The target is the putative N-acetyltransferase YjaB.

Target sequence: MPHQNQITSLVPSDYLQALELWESSVRATHSFLTEQEIQSLKPLVHSECLLKIPLFCMRDETGGVIGFIGVDIPKIEALFIDPAWRGKGIGRKLLEYAINELQAELVDVNEQNEQALSFYQHMGFEIAHRSEVDGFGKPYPLLHLKLPG

Starting binder: MKKIYTLEEAEEIMEKAKKYAEENGLKVAFYAYHVKDKKYIPLTDGVEMPSYDDVVEFKALVYEDDGENYLLMVDIYK

In silico complex, binder last:
Amino acid sequence: MPHQNQITSLVPSDYLQALELWESSVRATHSFLTEQEIQSLKPLVHSECLLKIPLFCMRDETGGVIGFIGVDIPKIEALFIDPAWRGKGIGRKLLEYAINELQAELVDVNEQNEQALSFYQHMGFEIAHRSEVDGFGKPYPLLHLKLPG
Amino acid sequence: MKKIYTLEEAEEIMEKAKKYAEENGLKVAFYAYHVKDKKYIPLTDGVEMPSYDDVVEFKALVYEDDGENYLLMVDIYK
């Protein structure tokens, strides 16, 4: 029965787990953020991402969410992987799904998150421009990436 | 595969999903997400998104209708 390797909708009953996954992922990948900043962002992720955009996920054998992607077509607004499942191709599978099935072309990445930038560039995204602040107005510059058509 | 479907193609996919579900004793739920307005439009009356444990098959695709893009989401479920 496992639904591992299948991408399905992330549904409201998953949102608590998804938020915990987001928190763990950000703590592991965004070392430039303080714990207080992570906690202040958490309600915004719920209200501005989880409640508002189409979300898709992969799950482990127990049905637990191991990664999710949010796409406000054509822009990827969220891509988060459970730190325990990193390096297993989950991010690549979710991104390929968004590009191929959902027509995703755009993504923003924190300039300081060098691993994510490298990942998107490896997948063919190019830097189109830079902003000095992030989408919440915090002083964390963003690189705005575009998949050339 | 990168493709924007026509409305007619999306309707054919929905009809095939309905037929498959009827033949197998399953239910369907269809949702459109209007890309420009960022709004969900349920396409099946009174049907909420099924729980993950019930979903047998899921498909998503982008289609165009009268110059507007929609994300169609199809759940086939127990």

Every structure and binding outcome here is computed, not measured.

Problem 1. Binder F58 rests against target T8, S9 and F56, while binder L61 grazes target E101. Do F58H and L61H together weaken or strengthen predicted binding?

Solution. They weaken it, so the starting design remains the incumbent, the best so far. No reliable pose emerges. Histidine may be too polar, though either replacement could be responsible.

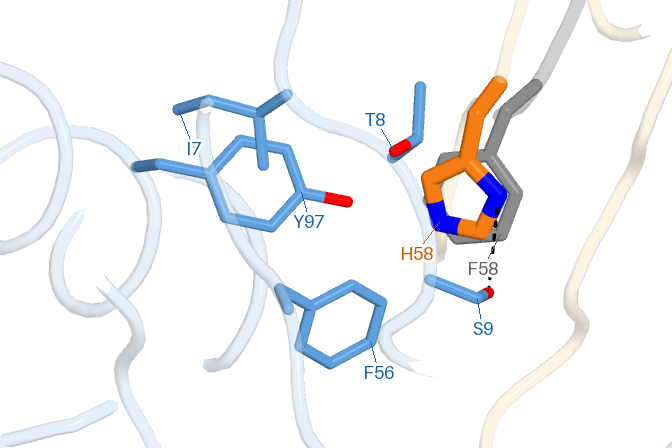
F58H near target T8, S9 and F56, with the old side chain gray, the new orange and target residues blue. Dashes in these pictures mark polar contacts in a single prediction; the discussion ignores those that don't recur across predictions.

Problem 2. On a binder strand, L71 meets target P54, F56 and I73. Does L71D leave predicted binding better or worse than the incumbent's?

Solution. Far worse, with no dependable placement. Burying a charge against this nonpolar patch is probably costly.

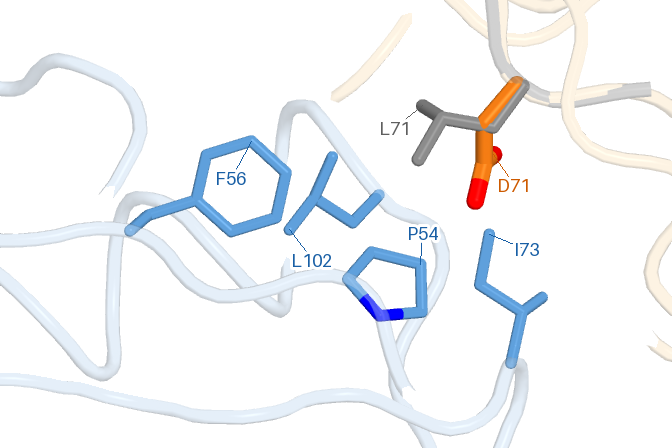
L71D, laid onto the earlier design's pose, near target P54, F56 and I73.

Problem 3. F58Y adds a hydroxyl to the binder ring facing target T8, S9 and F56. Is this variant predicted to bind more poorly than the incumbent?

Solution. Yes, far more poorly, and its docking is uncertain. The site may lack room or a hydrogen-bond partner for the hydroxyl.

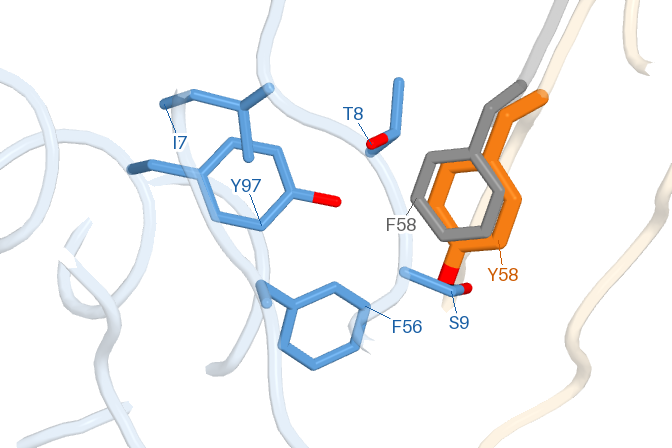
F58Y beside target T8, S9 and F56.

Problem 4. In the binder's loops, D37 has no lasting target contact and Y52 lies against target R59 and G63. We want predicted binding at least as good as the incumbent's. Does D37N with Y52H clear that bar?

Solution. Yes, and surpasses it, so both carry forward. N37 remains unengaged and H52 keeps the same partners, leaving the gain unexplained by contacts.

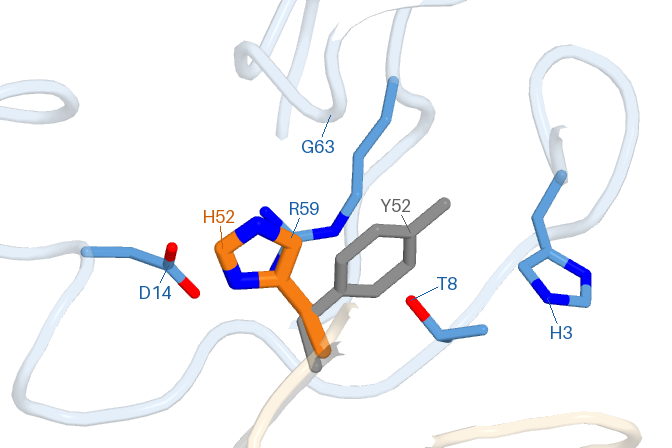
Y52H beside target R59 and G63.

Problem 5. Binder L71 touches target P54 and I73, and its strand neighbor M73 touches target F56. How does modelled binding shift, if at all, with L71V and M73Q?

Solution. It shifts downward, and no clear pose is found. A shorter side chain and a more polar one may remove packing that this incumbent needs.

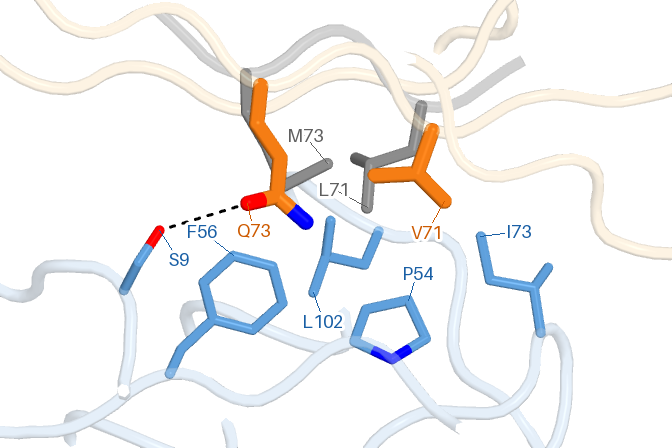
L71V and M73Q near target S9, P54, F56 and I73.

Problem 6. Binder strand residue V62 sits against target L102 and Q103. Does V62W weaken or strengthen predicted binding?

Solution. It weakens it greatly, leaving the binder without a convincing placement. Tryptophan is probably too bulky for valine's space.

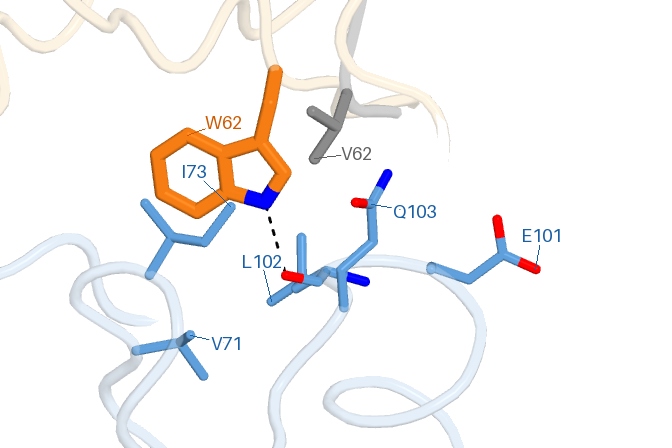
V62W near target I73, L102 and Q103.

Problem 7. Binder K2 leans on target I99, and binder K59 brushes target Y97. Do K2E and K59R leave expected binding better or worse than the incumbent's?

Solution. Worse, and the new contacts are uncertain. Reversing the charge at position 2 might hurt, but so might the larger arginine.

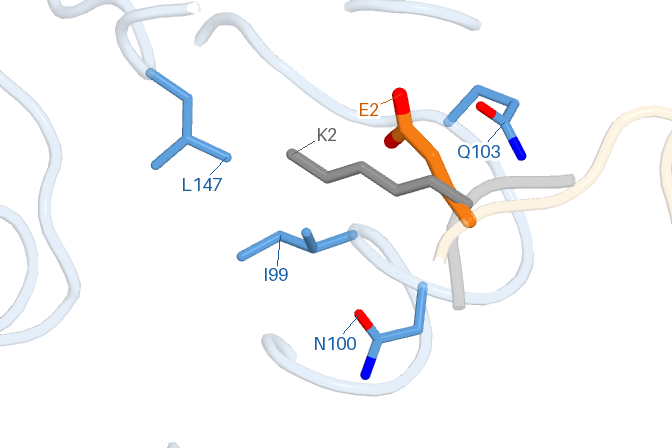
K2E near target I99, N100 and Q103.

Problem 8. Binder D75 sits on a strand with no regular target partner. Is the D75F variant predicted to be a poorer binder than the incumbent?

Solution. No, a better one, and it takes over. F75 meets target S9 and V11, plausibly extending the buried surface. Binder M49 gains target P12, and binder H52 hydrogen-bonds to target R59. Meanwhile H52 loses its packing with target G63, as binder M73 does with target F56.

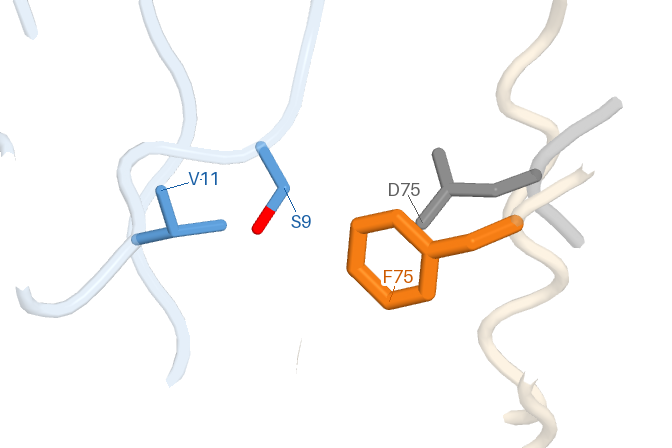
D75F beside target S9 and V11.

Problem 9. Binder strand residue Y40 only skims target I53 and P54. Does Y40F at least match the incumbent's predicted binding?

Solution. Yes, it exceeds it and is kept. F40 settles against both residues, and binder Y33 gains a hydrogen bond to target D72. Shedding the hydroxyl likely lets the ring sit closer to this nonpolar surface.

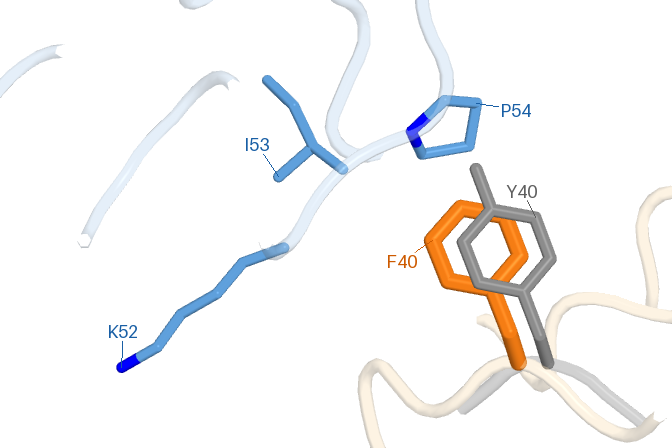
Y40F beside target K52, I53 and P54.

Problem 10. Binder F58 contacts target T8, S9 and F56, and binder L71 contacts target P54, F56, I73 and L102. How does computed binding move, if at all, with F58Y and L71S?

Solution. Sharply downward, with no trustworthy pose. F58Y is already damaging alone in trial 3, so serine's share is unknown.

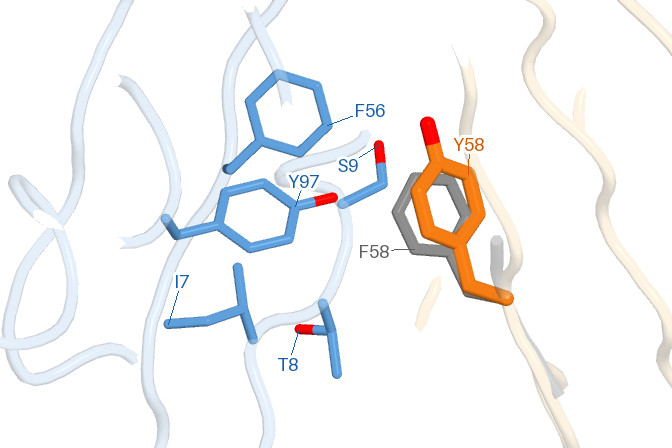
F58Y, superposed on the earlier design's pose, near target T8, S9 and F56.

Problem 11. In the binder's opening loop, K2 lies along target I99 and Q103, and K3 just reaches Q103. Do K2M and K3G weaken or strengthen predicted binding?

Solution. They weaken it. Both new residues merely graze target Q103, and the I99 contact disappears. That loss, or glycine's flexibility, may loosen the loop's hold.

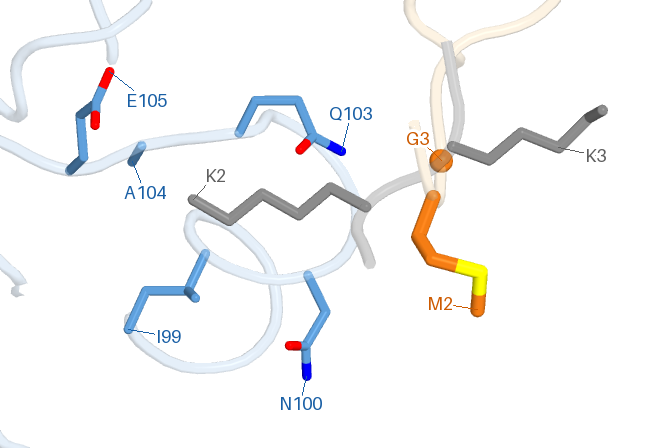
K2M and K3G near target I99 and Q103.

Problem 12. Binder K2 contacts target I99 and Q103, while binder I4 lightly touches Q103. Do K2V and I4V leave modelled binding better or worse than the incumbent's?

Solution. Worse. V2 meets target N100 and Q103, and V4 still only brushes Q103. Valine may be too short to reach I99, though the trial does not separate the replacements.

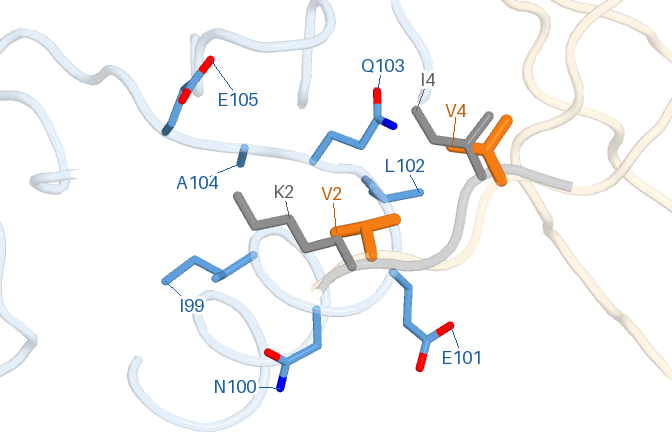
K2V and I4V near target I99, N100 and Q103.

Problem 13. Binder K38 forms a salt bridge with target D72, and binder V62 adjoins target L102 and Q103. Is the variant with K38L and V62A expected to bind more poorly than the incumbent?

Solution. Yes, by a wide margin, and it cannot be placed reliably. Leucine cannot pair charges and alanine fills less space, so either could contribute.

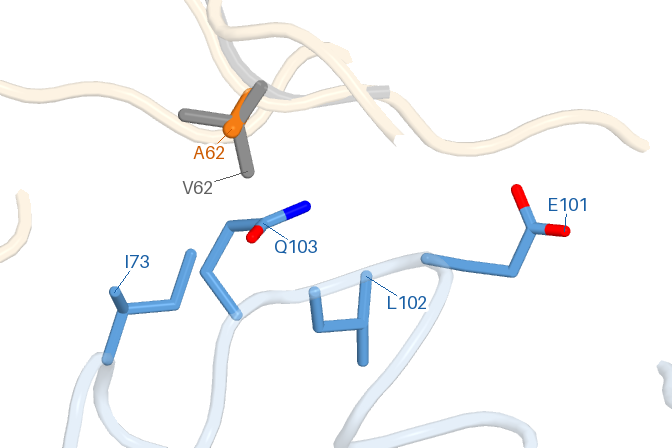
V62A near target I73, L102 and Q103.

Problem 14. Binder Y33 rests on target P54 and hydrogen-bonds to target D72, while binder V62 meets target L102 and Q103. With the incumbent's predicted binding as the bar, does Y33N with V62M clear it?

Solution. No, it falls far short. N33 keeps P54 but loses the hydrogen bond, M62 shifts to target I73, and binder K2 picks up target E101. The missing bond and displaced packing are both plausible causes.

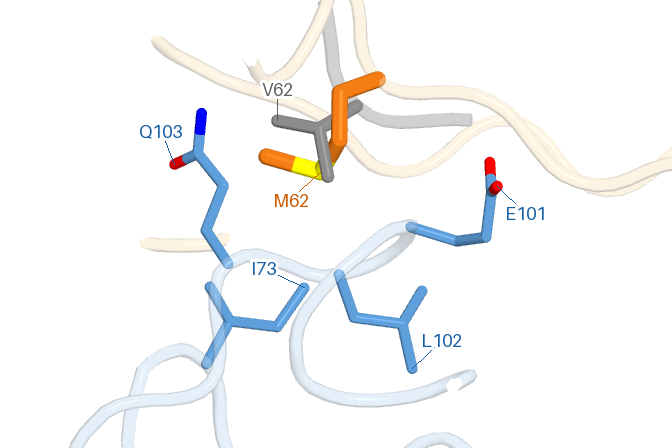
V62M near target I73, L102 and Q103.

Problem 15. L7, on the binder's helix, makes no persistent target contact. How does predicted binding shift, if at all, with L7K?

Solution. It stays about level, and the incumbent stands. K7 is also unengaged, which probably explains the tolerance.

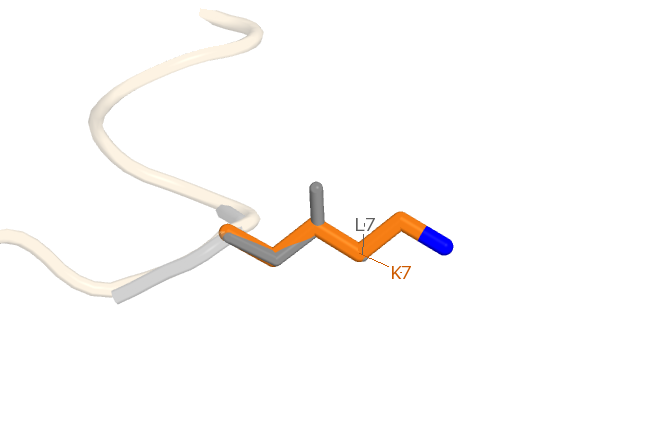
L7K, with no target residue close enough to draw.

Problem 16. Binder F40 covers target I53 and P54, and binder H52 touches target T8 and R59, hydrogen-bonding to the latter. Do F40Y and H52Y weaken or strengthen computed binding?

Solution. They weaken it severely. Y40 trades its packing for a hydrogen bond to the I53 backbone. Y52 lies against target R59 and G63 without histidine's hydrogen bond, and binder Y33 loses its bond to target D72. The new bond apparently cannot repay these losses.

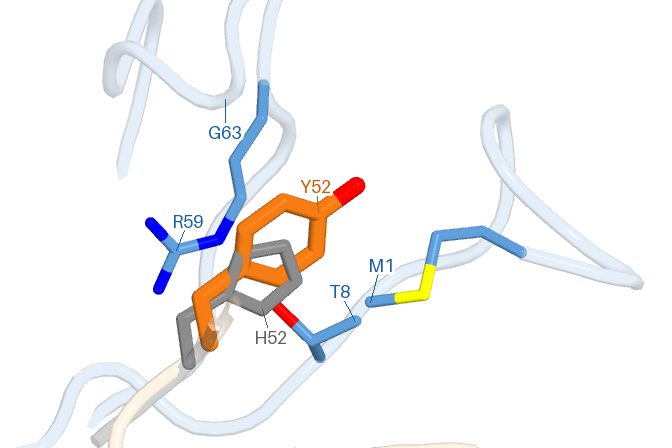
H52Y near target T8, R59 and G63.

Problem 17. Binder L71 contacts target P54, F56, I73 and L102, while binder M73 now only grazes target S9. Do L71V and M73Q leave predicted binding better or worse than this incumbent's?

Solution. Better, and both are kept. V71 retains target P54 and I73, while Q73 hydrogen-bonds to target S9 and lies against F56. Binder V62 gains target I73, and packing against target D72 passes from binder K38 to Y33. The same pair loses in trial 5, before F75 and F40 arrive. Perhaps those rings anchor the binder enough for the smaller valine and polar glutamine to pay off.

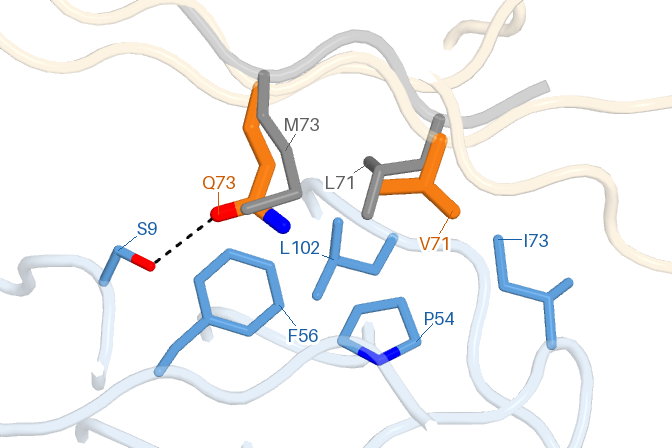
L71V and M73Q near target S9, P54, F56 and I73.

The best design overall carries D37N, Y40F, Y52H, L71V, M73Q and D75F, and is predicted to bind far better than the start, with a confidently modelled interface.

Final binder: MKKIYTLEEAEEIMEKAKKYAEENGLKVAFYAYHVKNKKFIPLTDGVEMPSHDDVVEFKALVYEDDGENYVLQVFIYK

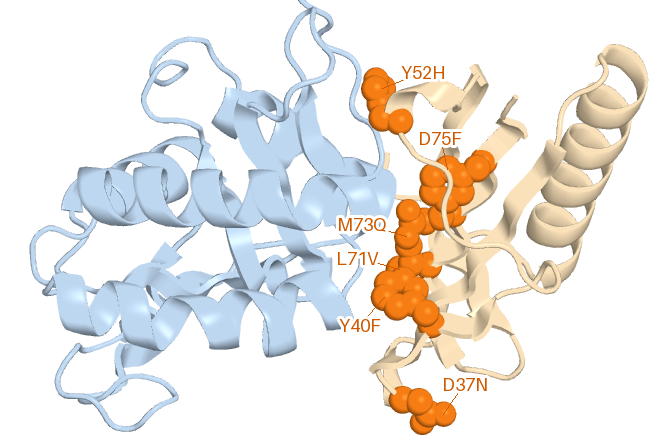
The final complex, with the target pale blue, the binder pale orange and side chains that differ from the start as orange spheres.

What does YjaB want from a binder? The predictions favor a mostly nonpolar strand face with closely fitted side chains. Phenylalanine suits binder position 58 against target T8, S9 and F56, position 75 against target S9 and V11, and position 40 against target K52, I53 and P54. Valine suits position 62 beside target I73, L102 and Q103. Position 71 calls for an aliphatic residue by target P54 and I73, with valine favored alongside binder Q73 once F40 and F75 are present.

Around this face, the favored design pairs binder Y33 and K38 with target D72, binder H52 with target R59, and binder Q73 with target S9, and keeps binder K2, K3 and I4 beside target Q103. The predictions argue against negative charge at binder position 71, great bulk at 62 and ring hydroxyls at 40 or 58, and, from paired replacements only, against disturbing the opening loop or the partners of target D72.